The starting design is a nanobody (VHH) set against a helical, positively charged patch of long-chain-fatty-acid ligase 1 (isoform X1) from Malacalcyonacea, possibly just one domain of that protein. Every structure here comes from a model, and every effect on binding is predicted by scoring those modelled interfaces, not measured.

Target: MSSDLNLAGICGVGIRNGTLNIIGRKKSIFKLSQGEYVAPDKIENIYIKSPYVAQAFVHGDGLKSCIVGIIVPDEEILMGWATENSLSKTFNELCHNEHVKDMILKDIVARGKEAKLASFEQVKNIKLHSELFSVENGLLTPTLKSKRLTVQKRFAKELHQLLI

Starting nanobody: QVQLVESGGGLVQSGDSLRLSCTASGRTSGIFSMGWYRQAPGKRRELVADIITDSDIIYADSVKGRFTISRDNTKDTVYLQMNSLKPEDTAVYYCNALNEADDEEYWGKGTQVTVSS

The two are predicted to dock like this:
Amino acid sequence: MSSDLNLAGICGVGIRNGTLNIIGRKKSIFKLSQGEYVAPDKIENIYIKSPYVAQAFVHGDGLKSCIVGIIVPDEEILMGWATENSLSKTFNELCHNEHVKDMILKDIVARGKEAKLASFEQVKNIKLHSELFSVENGLLTPTLKSKRLTVQKRFAKELHQLLI
Amino acid sequence: QVQLVESGGGLVQSGDSLRLSCTASGRTSGIFSMGWYRQAPGKRRELVADIITDSDIIYADSVKGRFTISRDNTKDTVYLQMNSLKPEDTAVYYCNALNEADDEEYWGKGTQVTVSS
């Protein structure tokens, strides 16, 4: 009974521009079908270094060989990008645009390469989501950490579709 | 902190119906979702159905159209109506709940469903 990681205790938060809270007794780690271990908090903290990313949630399934993500884009940055690219779209419409998704995916993969993430530690696909995770909508703890099981259940259909 | 008690299992014949129920007790105010999983001998536990709200329900493909999940939040109870049962539905059925307050899953002890041909 000694395999838990709860004694490490400390992790950062995946909220860009937010208060950094280092609270945690356990880290979420999952195992992919090929036996590789993935620490989603590590990957999320790397991806929020992208200027386009306000929040990142990384998910994997033990029956799959890859991981996927939910990205809440930074609204101000993305709307600025849209203006520079002559796109007259709302933030929500941009979050459903495949070219916007591909641009952000490319950028976060670049952040992962800079941080030397292995190929199995990089998301293969993402969904853009226009609403921030918050304490108010039940997706964050009061210490601003993602409620991973709650998020997974809330987005179960989307995550399943991404992992096909 | 949350206890789940299943009932309604049994031995039935192919084509029959059964209704499972599961009642949660303890710290139930934060229960976000309730659902049913099943495990046949020698197989992995698999999702059967999960419900958050009446409009947010997931079914396994193998049970769509035959099984119906419903939830009574005033009694902290989830039901699984199983129609047109097949021998392949034979398994131990486990109740599951996710409590969003602690972001933890809770499991019942399971109830046996056996469908004979």

Residues are numbered sequentially along each chain, not by an antibody scheme. In the nanobody's CDR3, D103 hydrogen-bonds to the backbone of target R148, L149 and T150, while L98 rests against L149, T150 and K153. Target K153 also forms a salt bridge with nanobody D50 and a hydrogen bond with N96. Nanobody F32 lies against target R154, I58 lies against K157, and E100 makes a backbone hydrogen bond with K147.

Each candidate alters the template, the best design so far. Substitutions always refer to the nanobody.

## Candidate 1

Problem: What do I52→Q in CDR2 and D103→W in CDR3 do to the starting design?

Solution: The candidate is far inferior by the score, and the model cannot place it reliably. I52 only grazes target K153, but D103 bonds to the backbone of target residues 148 to 150 and also to T150 itself. Tryptophan cannot accept hydrogen bonds as a carboxylate does, making it the likelier culprit.

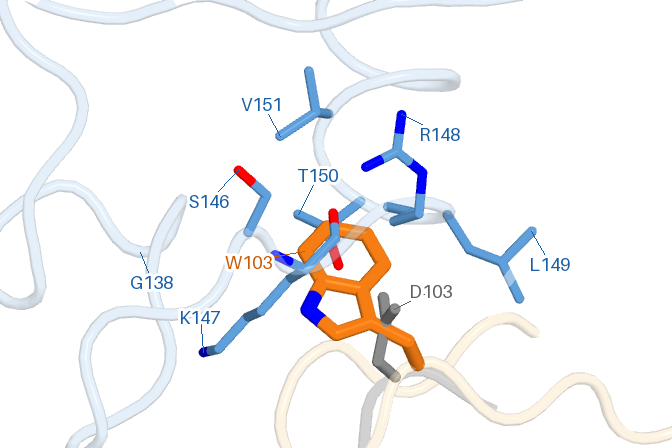
D103→W overlaid on the template's pose near target R148, L149 and T150, with the old side chain gray, the new one orange and the target blue. Only one of the repeated predictions is pictured each time, with dashes for its possible hydrogen bonds; a bond that most other predictions lack is treated as absent in the text.

## Candidate 2

Problem: How does CDR3 respond to N96→Y with L98→Q?

Solution: Predicted affinity decreases sharply, and no dependable pose emerges. In the template, both residues meet target K153, and L98 also covers L149 and T150. A bulky ring may crowd the lysine, or a polar amide may suit the greasy surface poorly; the pair cannot be separated.

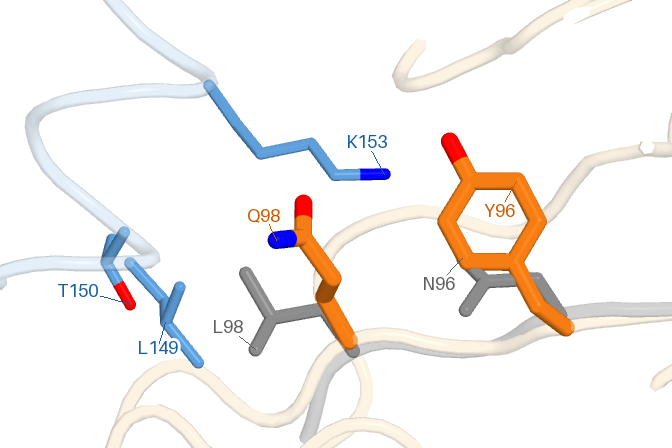
N96→Y and L98→Q overlaid on the template's pose beside target L149, T150 and K153.

## Candidate 3

Problem: What follows from F32→N in CDR1 and D103→L?

Solution: This is expected to be a much weaker binder, with no trustworthy placement. Asparagine removes the ring that lies against target R154. Leucine is close to aspartate in size but cannot hydrogen-bond through its side chain, so filling the space at 103 may not be enough.

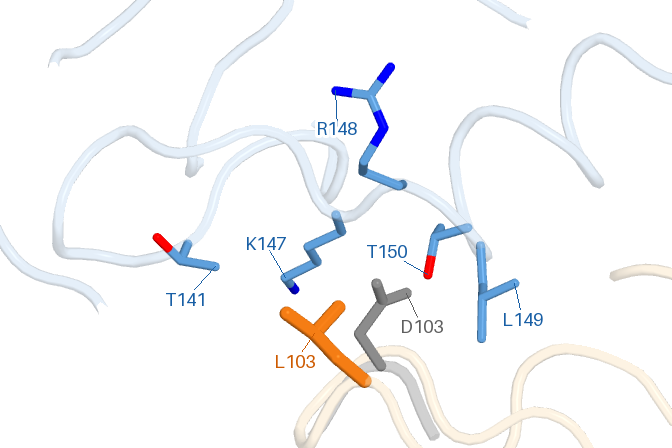
D103→L overlaid on the template's pose near target K147, R148, L149 and T150.

## Candidate 4

Problem: What is the effect of D50→S in CDR2 with D103→R?

Solution: The pair is predicted to be strongly deleterious, leaving the pose uncertain. Serine gives up the salt bridge to target K153, and arginine brings positive charge toward K147 and R148. Both plausibly work against a basic surface.

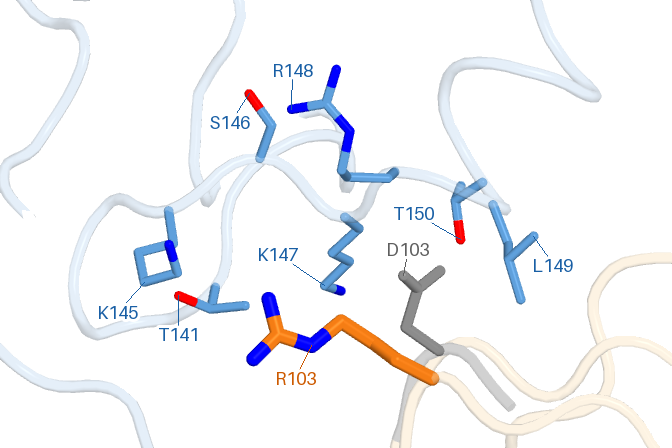
D103→R overlaid on the template's pose near target K147, R148 and T150.

## Candidate 5

Problem: What comes of E100→A and D102→E, both in CDR3?

Solution: Predicted affinity increases, and this becomes the template. A100 keeps the backbone hydrogen bond to target K147, while residue 102 has no lasting target contact before or after.

The pose shifts, however. Framework Y37 now hydrogen-bonds to target K153, framework R44 reaches the backbone of target G62, and D50 adds packing against K153. The gain may come from this reseating, though neither substitution can claim it alone.

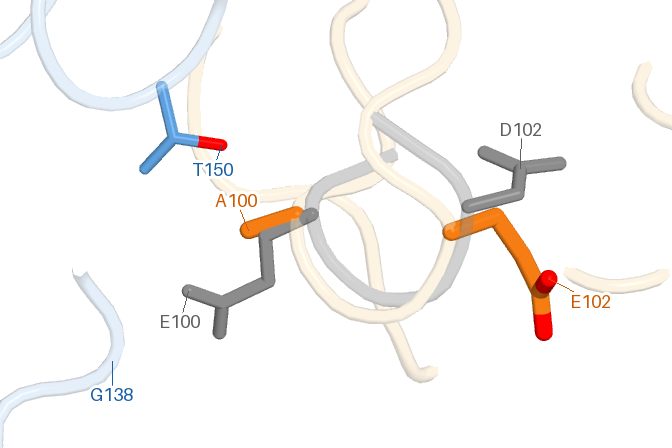
E100→A and D102→E, shown with target G138 and T150.

## Candidate 6

Problem: How do F32→I in CDR1 and I57→D in CDR2 compare with the new template?

Solution: Together they are predicted to be neutral, so the template stays. I32 merely brushes target T150 and K153, where F32 sits snugly, and D57 loses the backbone hydrogen bond to K157.

Elsewhere, nanobody D56 gains a salt bridge to K157. At K153, S33 moves in as the D50 packing and N96 hydrogen bond disappear. The gains and losses appear to cancel.

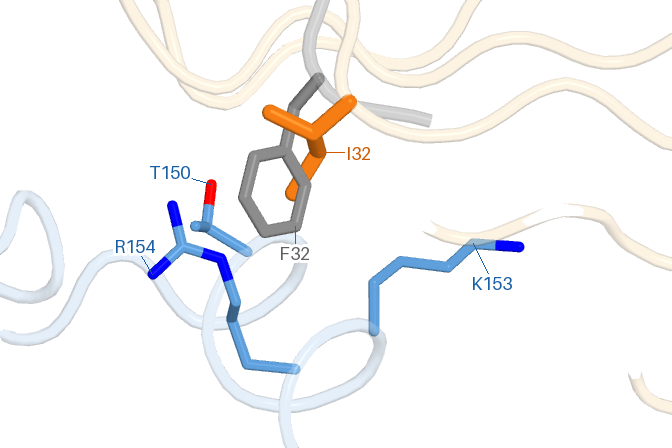
F32→I beside target T150, K153 and R154.

## Candidate 7

Problem: What happens when N96→S accompanies D103→W?

Solution: The result is far inferior by the score, with no reliable pose. Serine may be too short to reproduce N96's bond to target K153, but candidate 6 loses that bond with no net cost. Suspicion again falls on the loss of D103, although it is never changed alone.

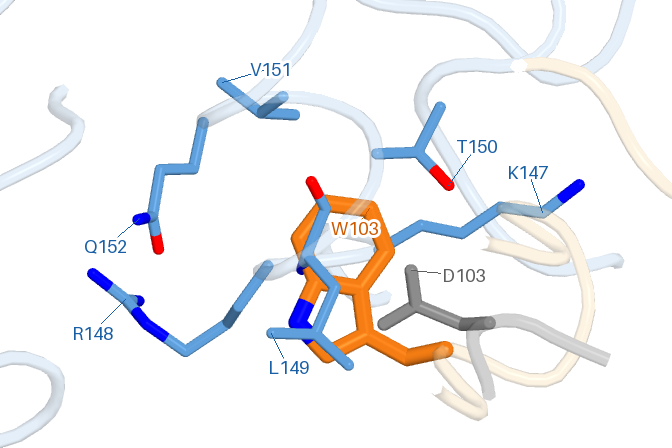
D103→W overlaid on the template's pose near target R148, L149, T150 and V151.

## Candidate 8

Problem: What does L98→Y do by itself?

Solution: Predicted affinity decreases steeply, and the model no longer settles on a pose. Leucine fits among target L149, T150 and K153. Tyrosine is longer, rigid and polar at its tip, and probably cannot fit the same space.

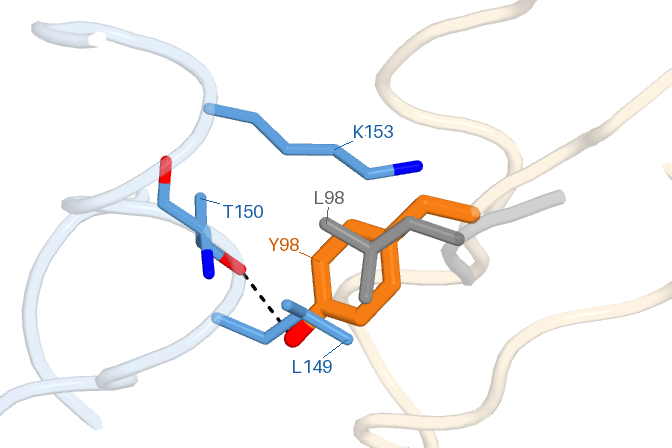
L98→Y beside target L149, T150 and K153.

## Candidate 9

Problem: How does the CDR3 pair L98→V and A100→D fare?

Solution: It is expected to be a much weaker binder, and its placement is unclear. Valine shortens the side chain facing target L149, T150 and K153. Aspartate adds charge where the loop makes its backbone bond to K147. Either could be responsible.

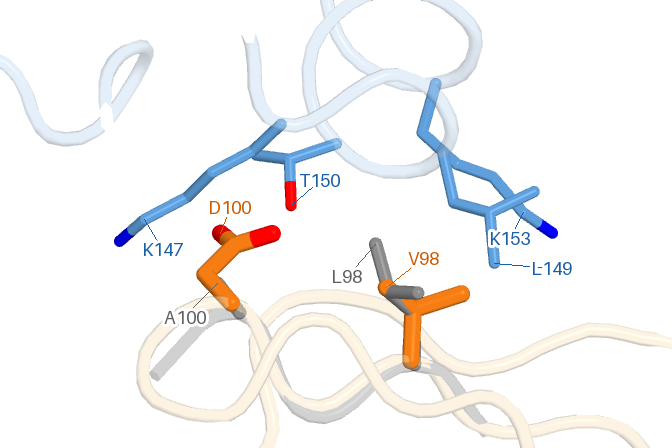
L98→V and A100→D overlaid on the template's pose near target K147, L149, T150 and K153.

## Candidate 10

Problem: What about L98→F alone?

Solution: This substitution is predicted to be strongly deleterious, again without a convincing pose. Phenylalanine lacks tyrosine's hydroxyl yet also does badly, suggesting that the ring itself fits poorly against target L149, T150 and K153.

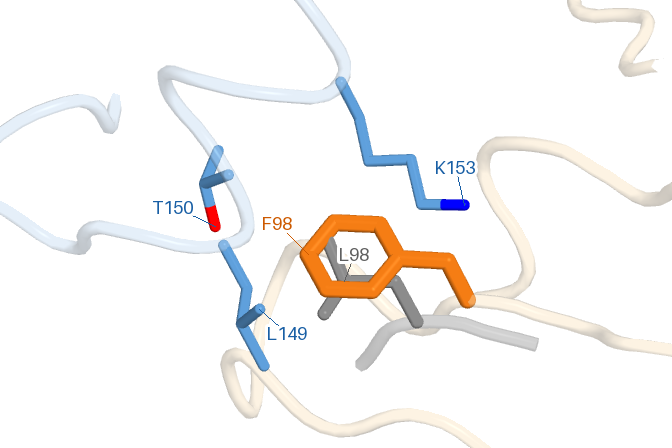
L98→F beside target L149, T150 and K153.

## Candidate 11

Problem: What changes with I58→S in CDR2?

Solution: Predicted affinity decreases greatly. In the template, I58 spans target A156, K157 and H160, whereas serine reaches only K157. Nanobody R44 also loses its bond to the backbone of target G62. A small polar residue apparently gives this end of the helix too little support.

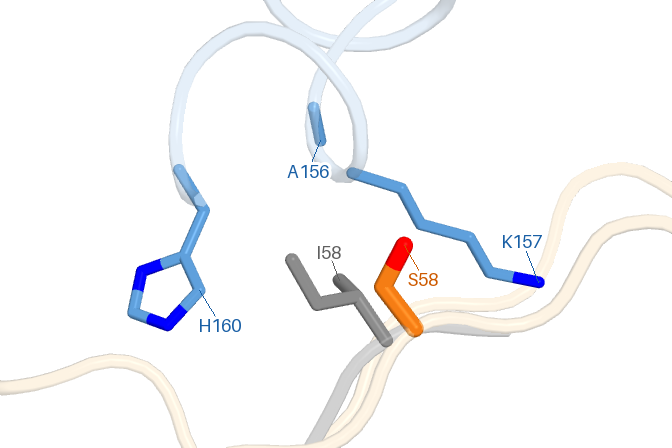
I58→S beside target A156, K157 and H160.

## Candidate 12

Problem: How does L98→S compare with the template?

Solution: It is far inferior by the score, and the model finds no firm position for it. Serine is unlikely to crowd anything, so the probable cause is the loss of leucine's nonpolar contact with target L149, T150 and K153.

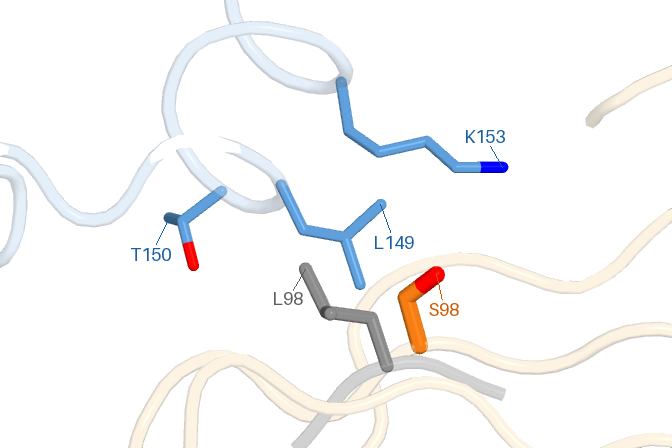
L98→S beside target L149, T150 and K153.

## Candidate 13

Problem: What results from T53→G and I58→L in CDR2?

Solution: The pair is predicted to be beneficial and is carried forward. L58 stays against target A156 and H160 but leaves K157, and residue 53 has no persistent target contact in either form.

Nanobody S33 and I52 now press against target K153, while the D50 packing and N96 hydrogen bond there are lost. Glycine may let the loop relax, or leucine may fit the helix better; the contacts do not decide between them.

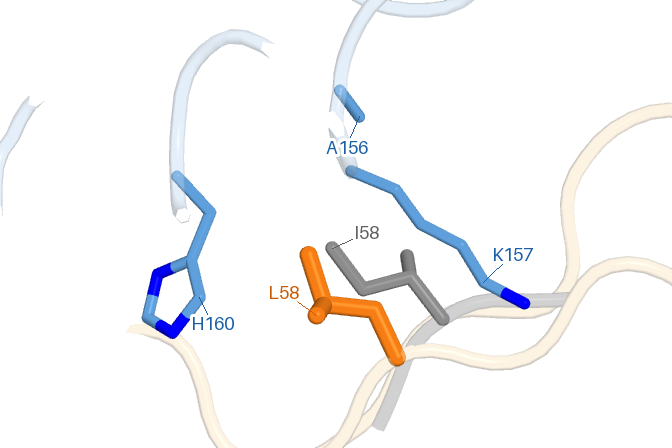
I58→L beside target A156, K157 and H160.

## Candidate 14

Problem: What does L98→V do alone on this template?

Solution: The candidate is expected to be a stronger binder and becomes the template. Valine keeps contact with target L149 and K153 and gives up T150. That does not itself explain the gain, though a compact nonpolar group may ease a tight fit.

Candidate 9 carries the same valine, so its poor result may stem from A100→D. The template has also changed since then, which leaves that uncertain.

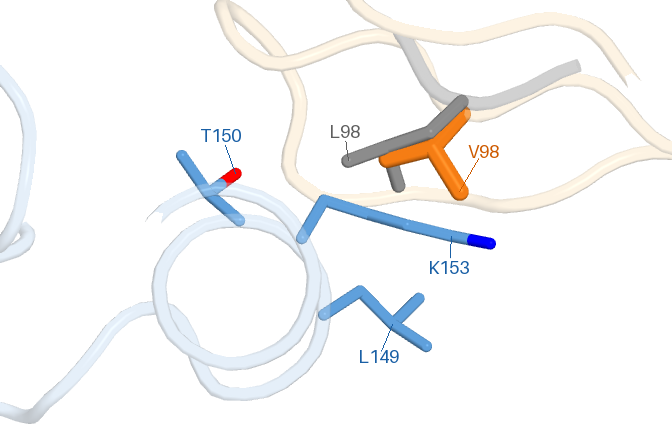
L98→V beside target L149, T150 and K153.

## Candidate 15

Problem: What is the effect of two tyrosines, F32→Y and L58→Y?

Solution: Predicted affinity decreases markedly, and the template is kept. Y58 touches target A156, K157 and H160 and even hydrogen-bonds to H160, while nanobody D50 regains packing against K153.

Meanwhile, residue 32 trades target R154 for T150, and nanobody A100 loses its contact with T150. The larger side chains may disturb the overall fit, but the contacts offer no clear explanation.

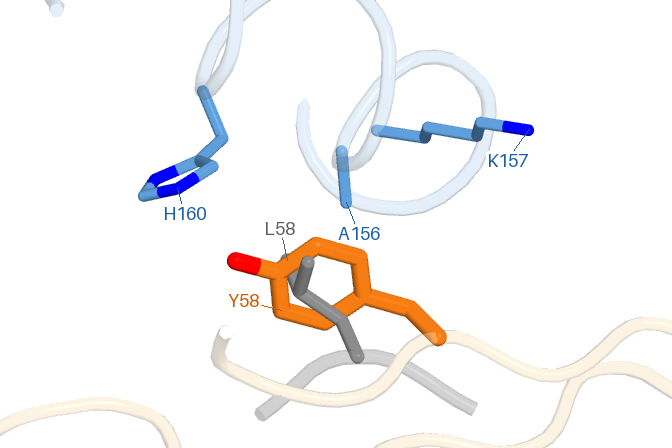
L58→Y beside target A156, K157 and H160.

## The final design

Candidate 14 is the overall best, carrying T53→G, I58→L, L98→V, E100→A and D102→E. It is far superior to the start by the score, and its interface is modelled with confidence.

Final nanobody: QVQLVESGGGLVQSGDSLRLSCTASGRTSGIFSMGWYRQAPGKRRELVADIIGDSDILYADSVKGRFTISRDNTKDTVYLQMNSLKPEDTAVYYCNAVNAAEDEEYWGKGTQVTVSS

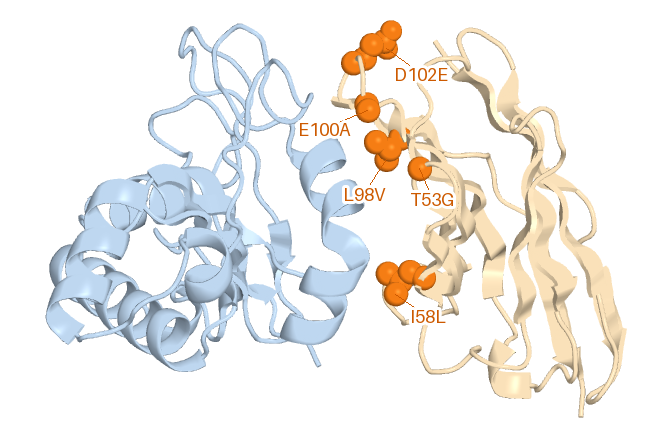
The whole final complex, with the target pale blue, the nanobody pale orange and the side chains that differ from the start as orange spheres.

The predictions favor aspartate at nanobody position 103, bonded to the backbone of target R148, L149 and T150. Every candidate replacing it with tryptophan, leucine or arginine does far worse, though always alongside another substitution.

They also favor a compact aliphatic side chain at 98, facing target L149 and K153. Valine does best, while aromatic rings and serine are to be avoided. At 58, leucine or isoleucine suits target A156 and H160; serine does poorly, as does tyrosine when paired with F32→Y.

Around these positions, the best model pairs nanobody D50 and D56 with target K153 and K157, and surrounds K153 with F32, S33, Y37 and I52. A100 holds the backbone bond to target K147, and framework R44 bonds to the backbone of target L32, S33 and G62. Overall, this target is predicted to want acidic partners for its lysines and exposed backbone, with closely fitting nonpolar side chains along the helix.